# Fitting a nanobody to an aromatic patch on a cotton protein

A surface that mixes aromatic rings with charged side chains poses a chemical problem: a binder has to cover the greasy faces without stranding the polar groups beside them. Such a patch, spread over strands and loops, was the site on this target, the PHLOEM PROTEIN 2-LIKE A9-like protein of Gossypium (possibly just one domain of it). All structures and binding outcomes here were computed, and none was measured.

Target sequence: MAKPIGSSTSSKNEKECAELVQVSWLEVTGVTPKLHASTYQITFQLSLEKGASGWTGAPVFLMAKVGKKGKYKWKKLEVEKLTRDPTDFPSVRDPFGVEIGNDQPDKRLYFGLYEVWSGRWKQGLKVYKATVKQIKK

Starting nanobody: QVQLVESGGGLVQAGGSLRLSCAASGINTKEEVMGWYRQAPGKERELVAGIFEDGELTYYADSVKGRFTISRDNAKNTVYLQMNSLKPEDTAVYYCAAYKLDNLENKYWGQGTQVTVSS

Backbone model:
């Protein structure tokens, strides 16, 4: 990438990414530290490269549970609708929230993006970051 | 030793129904992600239906949505595929598969059961 003449070399890297190359299933996961009882929103920042393939009709889900023994809550991601521009999923219009109650013994969130059924080769999805945000109410 | 045994396949006329069963041993199906797949001769194996650990999340391929139902009987450690309004294009060998979300490399497959839908 050419730099402007006379500019500093300071890096403004807006995005770090991981590219999924030739995978038959998707599993991008995280676990939080112990959290306070509250409602939390989970988002992934994603893009789909030009030349990406294998995602049309693939059942991709954002999933999360409270504690190792918890039940998963989920939201479907339509990967084929992503663009090359990094974008948060879910959109702010349809957030994905998970509630941690005071009486739950394991207050960690286990979460991830999953495509675990199709068996098709898939490539070109970029995952930049996942964010777990406490929602004050 | 994990074993998945499919049953319930057979020959049926178009418009008919069949119920496939996948009896599991060596694993608890309630702790697994389960799926039904099918493969017609000369074609790639394709996902038909899936059911997550708790049974609340199910997925269906567009080609079978509204006609097929996946379910689980935890007491019998068995997963079912109820197939209604069958069409000739549903003809295939149907396979049951199981795995955990945190260990996707250890998928288990059944031997398959033939479903043939005559016109």
């Amino acid at each position: 990438m050419a730099k402007p003449i006379g500019s500093s070399t300071s890096s403004k890297n807006e995005k770090e990414c991981a590219e999924l190359v030739q995978v038959s299933w998707l599993e991008v996961t995280g676990v939080t530290p112990k959290l306070h009882a509250s409602t939390y929103q989970i988002t992934f920042q994603l893009s789909l490269e030009k030349g990406a393939s294998g995602w049309t009709g693939a059942p991709v889900f954002l999933m999360a549970k409270v504690g190792k023994k918890g039940k998963y809550k989920w939201k479907k991601l339509e990967v084929e609708k992503l663009t090359r521009d990094p974008t948060d999923f879910p959109s702010v219009r349809d957030p994905f929230g998970v509630e941690i109650g005071n009486d739950q013994p394991d207050k960690r969130l286990y979460f991830g993006l999953y495509e675990v059924w199709s068996g098709r080769w898939k490539q070109g999805l970029k995952v930049y970051k996942a964010t777990v945000k406490q929602i004050k109410k | 030793q994990v074993q998945l045994v499919e049953s319930g396949g057979g020959l049926v006329q178009a418009g008919g129904s069949l119920r496939l069963s996948c009896a599991a041993s060596g694993i608890n199906t309630k702790e697994e992600v389960m799926g039904w797949y099918r493969q017609a001769p000369g074609k790639e194996r394709e996902l038909v239906a899936g059911i997550f650990e708790d049974g609340e999340l199910t997925y269906y391929a567009d080609s079978v949505k509204g006609r097929f139902t996946i379910s689980r009987d935890n007491a019998k450690n068995t997963v079912y595929l109820q197939m209604n309004s069958l069409k000739p294009e549903d003809t295939a060998v149907y396979y049951c598969a199981a795995y955990k979300l945190d260990n996707l490399e250890n998928k288990y497959w059944g031997q398959g059961t033939q479903v043939t839908v005559s016109s």

Numbering runs sequentially along each chain, without an antibody scheme. At the start, the binder's V33, Y37, L47, F52, Y59 and Y99 surrounded the target's W117. The binder's CDR2 loop also reached F61 and W74, while CDR3 lay against W25, E27, Y72, Y114 and V116. Each candidate was built from, and compared with, the best design so far, called the parent.

## 1. Position 99

Changing Y to W's smaller, ringless neighbor in hydrophobicity, I, at position 99 in CDR3 was predicted to leave binding about the same. The tyrosine had hydrogen-bonded to the target's W117 and to the backbone of V116. Isoleucine kept only the nonpolar contact with V116, suggesting that those bonds added little net benefit. The parent was retained.

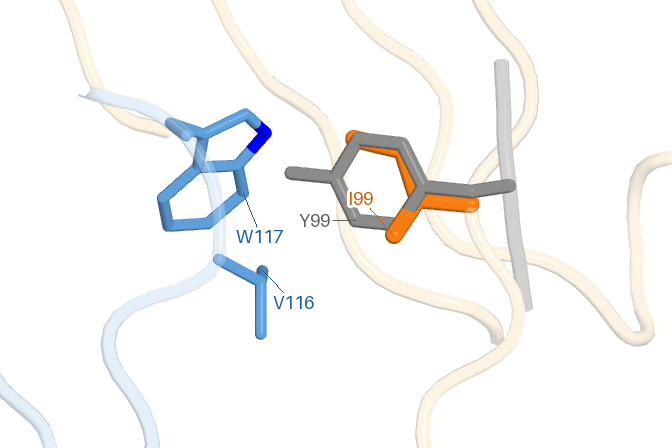
Y to I at position 99 near the target's V116 and W117, with the old side chain gray, the new one orange and target residues blue. These views use one predicted model apiece and draw its polar contacts as dashes; only those that persist from model to model count as bonds in the text.

## 2. Positions 54 and 107

Pairing D to N at position 54 in CDR2 with K to R at position 107 in CDR3 made no appreciable difference to predicted binding. Residue 54 stayed at the fringe, near the target's K71. Where lysine had grazed the target's V116, arginine hydrogen-bonded to its backbone and rested on W25. However, the binder's Y59 lost contact with W117, and neither substitution was kept.

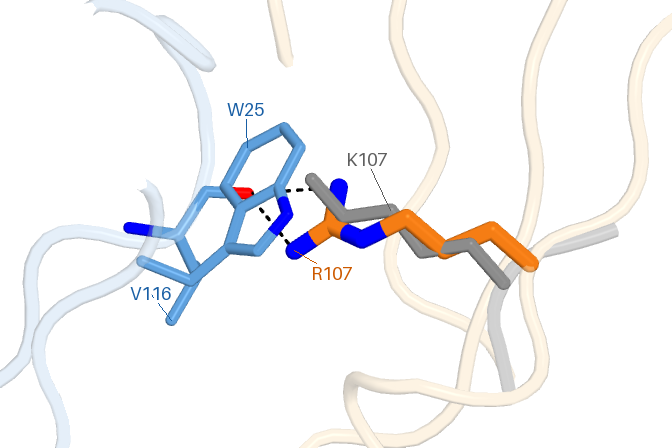
K to R at position 107, with the target's W25 and V116.

## 3. Positions 56 and 104

Predicted binding held steady with E to I at position 56 in CDR2 and L to Q at position 104 in CDR3. Isoleucine gave up a salt bridge to the target's K71. Glutamine traded leucine's contact with the target's V116 for one with P4 and hydrogen-bonded to E27. Gains and losses may have canceled, and the parent stayed.

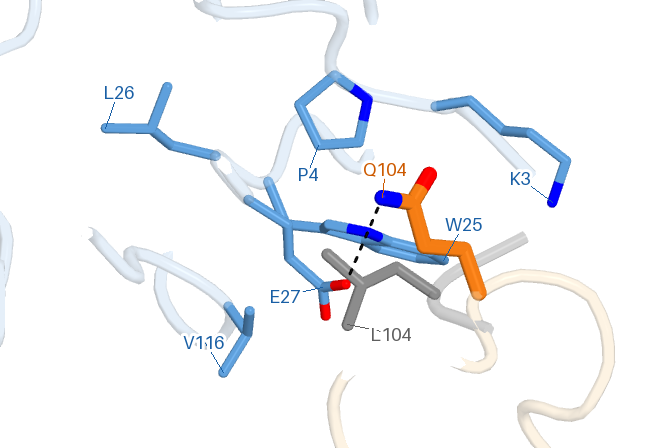
L to Q at position 104 among the target's P4, W25, E27 and V116.

## 4. Position 102

Substituting D to G at position 102 in CDR3 was predicted to boost binding. Aspartate had only brushed the target's E27 and K68, whereas glycine formed a backbone hydrogen bond to E27. Removing a negative charge near that glutamate plausibly let the loop approach it. This candidate became the parent.

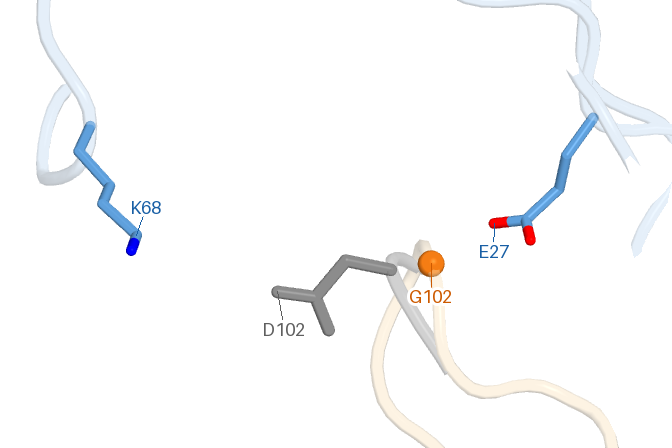
D to G at position 102, near the target's E27 and K68.

## 5. Positions 99 and 105

Together, Y to I at position 99 and E to R at position 105 left predicted binding essentially unchanged. Isoleucine lost tyrosine's hydrogen bond to the target's V116 backbone and only skimmed V116 and W117. Arginine reached the target's P4 from a CDR3 position that had lacked a stable partner. The pair was set aside.

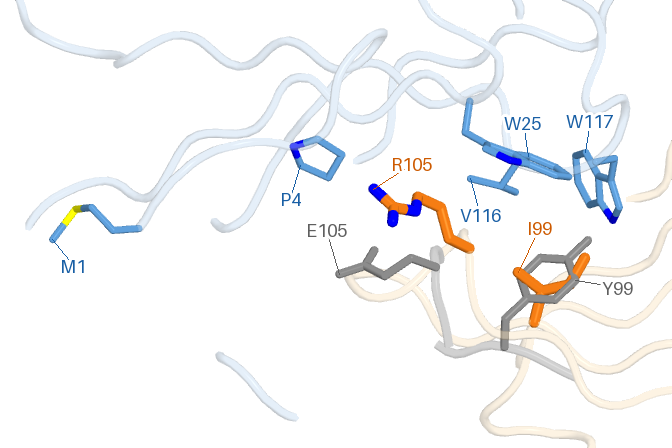
Y to I at position 99 and E to R at position 105, with the target's P4, W25, V116 and W117.

## 6. Position 99

On its own in this parent, Y to I at position 99 was predicted to neither boost nor diminish binding. Isoleucine nestled against the target's V116 and W117, and the binder's K107 took over hydrogen bonding to the V116 backbone, perhaps compensating for the missing hydroxyl. The parent stood.

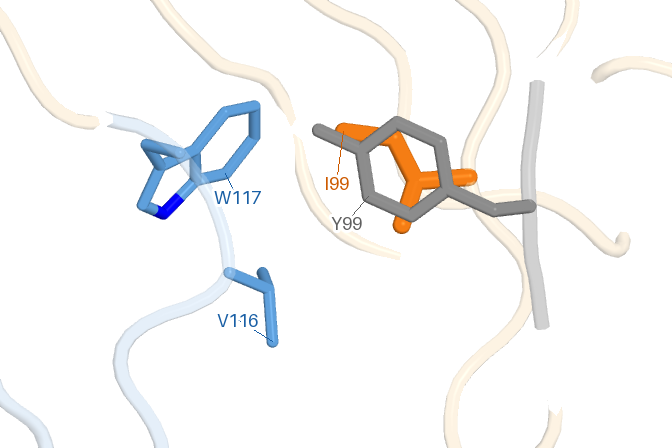
Y to I at position 99 beside the target's V116 and W117.

## 7. Positions 101 and 107

A candidate with L to M at position 101 and K to H at position 107, both in CDR3, roughly matched the parent in predicted binding. Methionine preserved leucine's contacts with the target's Y72 and Y114 but not V116. Histidine lay against the target's W25, as lysine had, and added a hydrogen bond to it. Neither was carried forward.

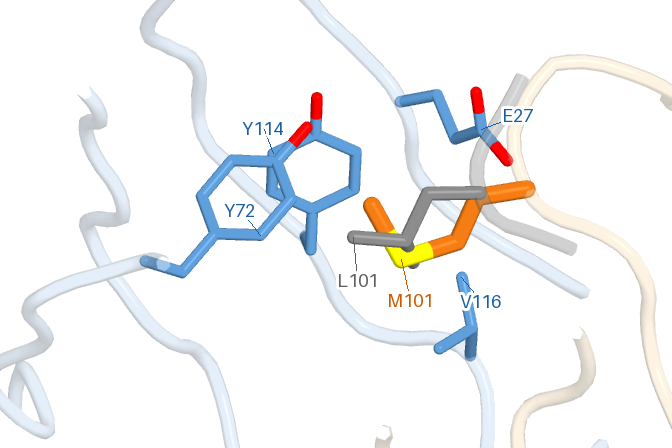
L to M at position 101, with the target's E27, Y72, Y114 and V116.

## 8. Positions 54 and 102

Combining D to F at position 54 with G to S at position 102 was predicted to diminish binding. Aspartate had sat against the target's K71, a natural partner for an acid, while phenylalanine hardly reached it. Serine lost glycine's backbone hydrogen bond to the target's E27. Either change could have been responsible, and both were dropped.

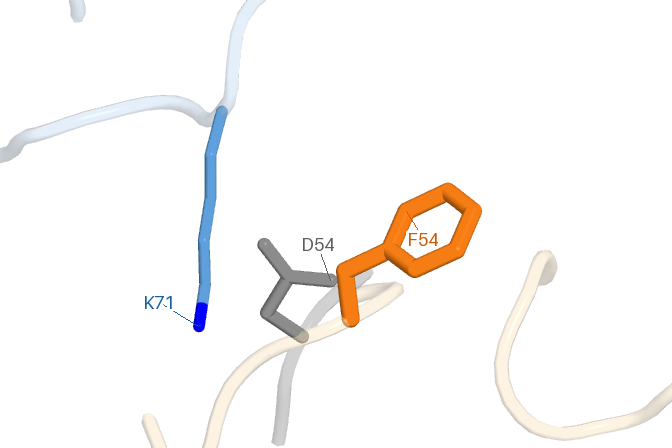
D to F at position 54, near the target's K71.

## 9. Positions 102 and 104

G to V at position 102 plus L to Y at position 104 was predicted to diminish binding sharply. In the parent, these positions had engaged the target's W25, E27 and V116. The candidate could not be docked with confidence, so its contacts offered no explanation. The added bulk may have disturbed CDR3, and the parent remained.

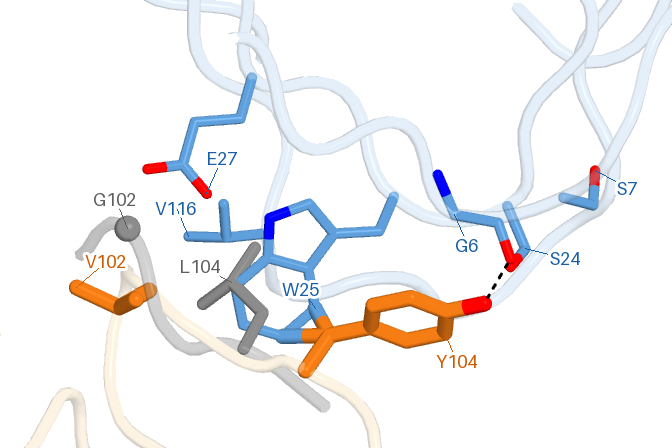
L to Y at position 104 and G to V at position 102, with the target's W25, E27 and V116.

## 10. Positions 50 and 107

G to L at position 50 in CDR2, made alongside K to R at position 107, was predicted to boost binding greatly. Glycine had scarcely met the target's W117, but leucine pressed against it, probably filling empty space beside the ring. Arginine exchanged lysine's contact with the target's W25 for a hydrogen bond to the V116 backbone.

The whole binder shifted, too. Its F52 moved from the target's M63 to W74, its E53 hydrogen-bonded to W74, and its Y99 left V116. The arginine had brought no gain in candidate 2, which hinted at a role for leucine, but leucine was never tested alone. Both entered the new parent.

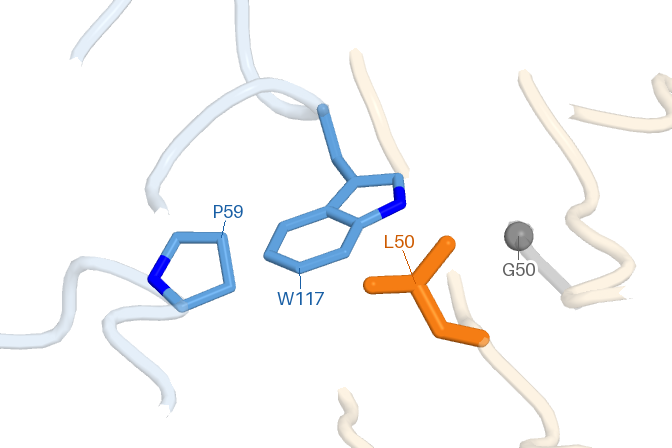
G to L at position 50, with the target's P59 and W117.

## 11. Position 102

With G to L at position 102, predicted binding hardly moved. In the shifted pose, glycine had only a glancing contact with the target's E27. Leucine reached the target's Y72, W74 and Y114, but the binder's L101 lost Y72, so one leucine may simply have displaced the other. Glycine was kept, although a larger residue evidently fitted.

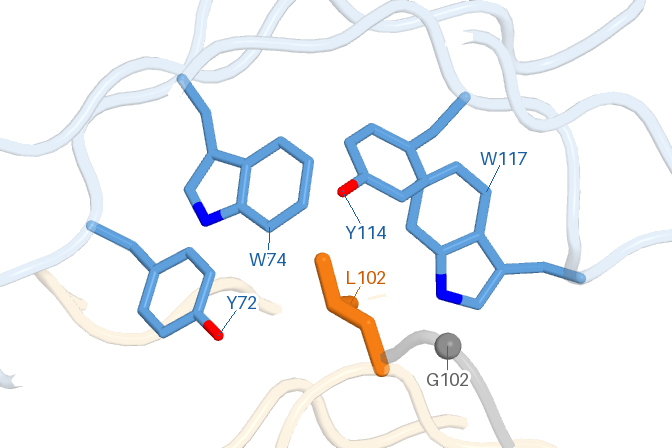
G to L at position 102 by the target's Y72, W74 and Y114, with the old binder overlaid on the new pose.

## 12. Positions 105 and 106

Two CDR3 substitutions, E to R at position 105 and N to E at position 106, were predicted to boost binding. Neither old residue had held a lasting contact, nor did the new glutamate. Arginine settled on the target's W25, whose electron-rich ring suits a positive side chain. The binder's G102 also gained a backbone hydrogen bond to Y72, while its L101 lost W74 and Y114. Credit could not be divided, and the pair was adopted.

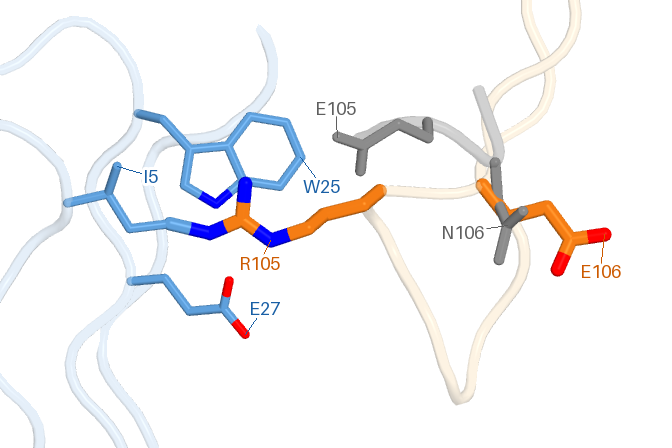
E to R at position 105 and N to E at position 106 near the target's I5, W25 and E27, with the old binder overlaid on the new pose.

## 13. Position 53

The single substitution E to G at position 53 in CDR2 was predicted to diminish binding severely. Glutamate's hydrogen bond to the target's W74 disappeared. Farther away, the binder's G102 lost its bond to Y72 and its L104 slipped off W25. Glycine's flexibility may have loosened CDR2 and unsettled the wider fit. The parent was unchanged.

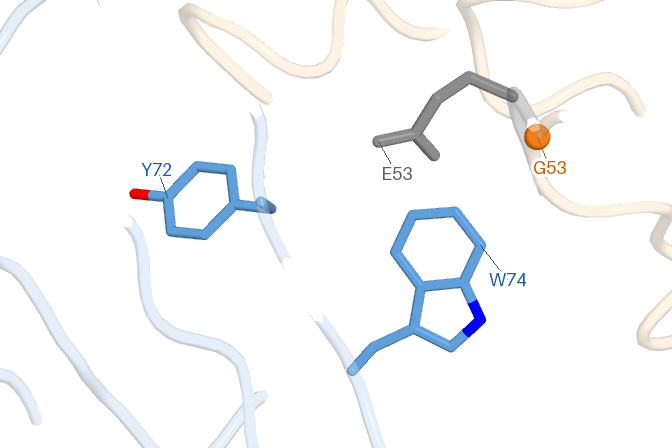
E to G at position 53, with the target's Y72 and W74.

## 14. Positions 52 and 99

Predicted binding fell steeply with F to W at position 52 in CDR2 and Y to I at position 99. Tryptophan touched the same target rings as phenylalanine (F61, W74 and W117), but the binder's E53 and G102 lost their hydrogen bonds to W74 and Y72. Isoleucine stayed on the target's W117 without tyrosine's bond to its backbone. Since isoleucine had been tolerated in earlier parents, crowding by tryptophan seemed the likelier cause. The candidate was discarded.

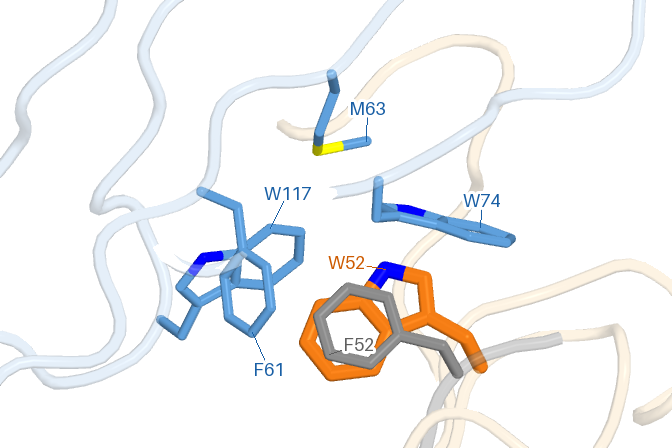
F to W at position 52 among the target's F61, M63, W74 and W117.

## 15. Positions 53 and 99

E to P at position 53, together with Y to I at position 99, was predicted to boost binding. Proline had no consistent target contact, and isoleucine again kept only its packing against the target's W117. Elsewhere, the binder's Y59 hydrogen-bonded to the G57 backbone, and its L101 regained W74 and replaced G102 in bonding to Y72.

Like glycine, proline gave up the hydrogen bond to W74, so that bond appeared dispensable. Proline's rigidity may have steadied CDR2, though its effect was not isolated. This became the parent.

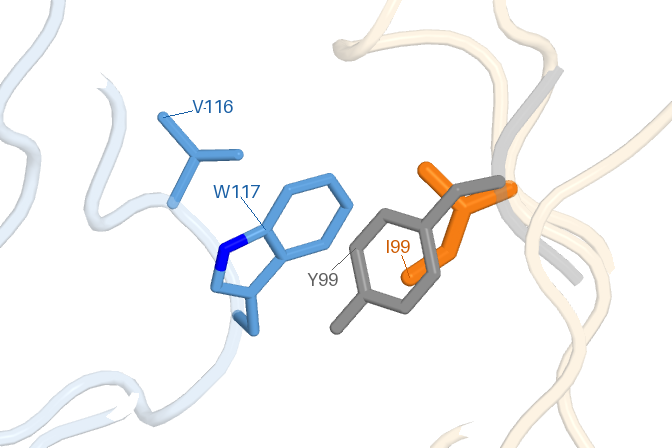
Y to I at position 99, next to the target's V116 and W117.

## 16. Positions 33 and 107

V to T at position 33 in CDR1, with R to K at position 107, was predicted to diminish binding heavily. Threonine is valine's size but polar, and it all but lost contact with the target's W117, from which the binder's L104 also withdrew. Lysine reproduced arginine's contacts with the target's W25 and V116. That pointed toward threonine without proving it, and neither was retained.

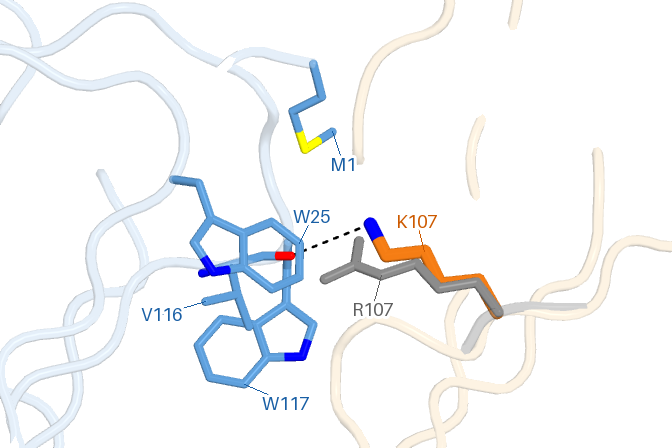
R to K at position 107, with the target's W25, V116 and W117.

## 17. Positions 104 and 107

Making L to I at position 104 and R to L at position 107 was predicted to diminish binding. L104 had rested on the target's W25, Y114 and W117, while R107 had met W25 and the V116 backbone. Neither replacement held a stable contact. Leucine's side chain cannot donate a hydrogen bond, and isoleucine's earlier branching may have fitted poorly. The parent was kept.

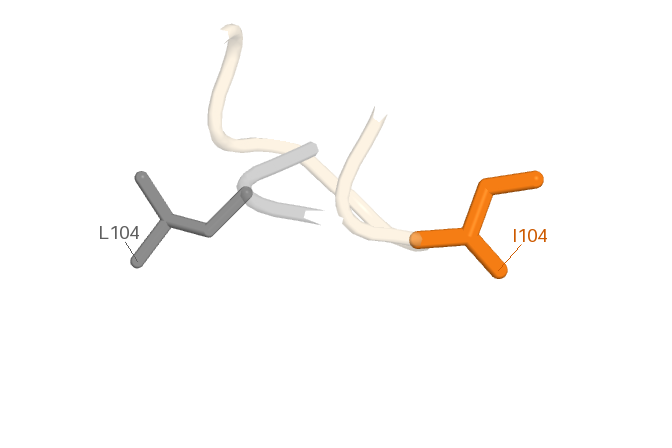
L to I at position 104, with the old binder overlaid on the new pose and no target residue close enough to draw.

## 18. Position 52

F to M at position 52 was predicted to diminish binding. Methionine still reached the target's F61, W74 and W117, but the binder's L47 lost P59, its L101 lost the bond to Y72, and its R105 left W25. A flexible chain probably braced this aromatic cluster less well than a flat ring, and phenylalanine stayed.

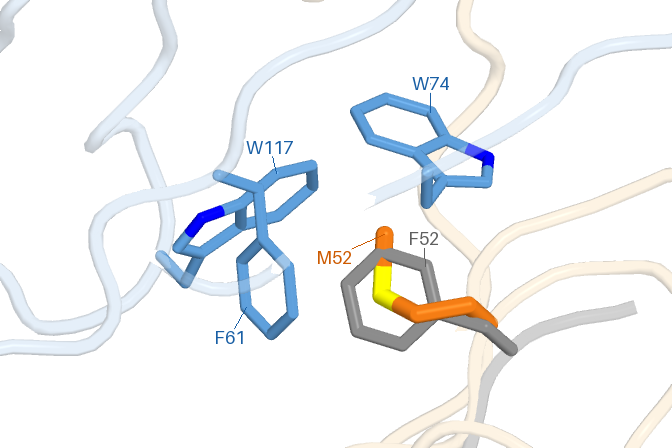
F to M at position 52 amid the target's F61, W74 and W117.

## What this target wants from a binder

Candidate 15 was the best overall, with a confidently modelled interface and much stronger predicted binding than the start. It carried L50, P53, I99, G102, R105, E106 and R107.

Final nanobody: QVQLVESGGGLVQAGGSLRLSCAASGINTKEEVMGWYRQAPGKERELVALIFPDGELTYYADSVKGRFTISRDNAKNTVYLQMNSLKPEDTAVYYCAAIKLGNLRERYWGQGTQVTVSS

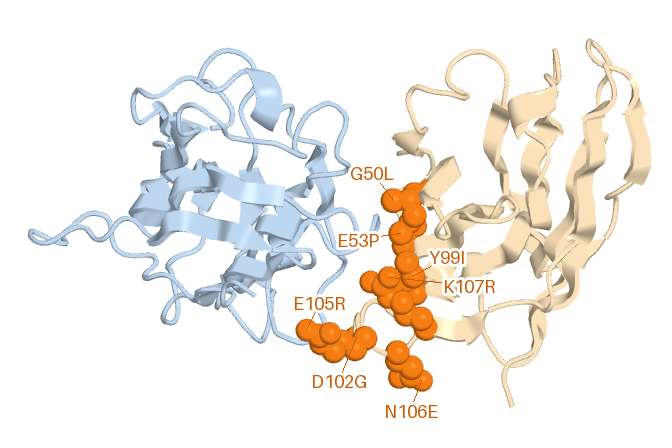
The final complex, with the target pale blue, the binder pale orange and side chains that differ from the start as orange spheres.

The predictions favored a nonpolar collar around the target's W117, built from the binder's V33, L47, L50, F52, I99 and L104. Position 99 accepted tyrosine or isoleucine, while position 52 did best with phenylalanine, which joined L57 against the target's F61 and W74.

In CDR3, the favored arrangement put L101 against the target's Y72 and W74, and L104 with arginines 105 and 107 against W25. Hydrogen bonds to the target's backbone ringed this core: the binder's Y37 to W117, D54 to W74, Y59 to G57, L101 to Y72 and R107 to V116.

The clearest things to avoid, by prediction, were glycine at position 53, methionine at 52 and aspartate in place of glycine at 102. Paired substitutions also cautioned, less conclusively, against tryptophan at 52, a polar residue at 33, enlarging 102 and 104 together, and stripping 104 and 107 of their contacts with the target's W25.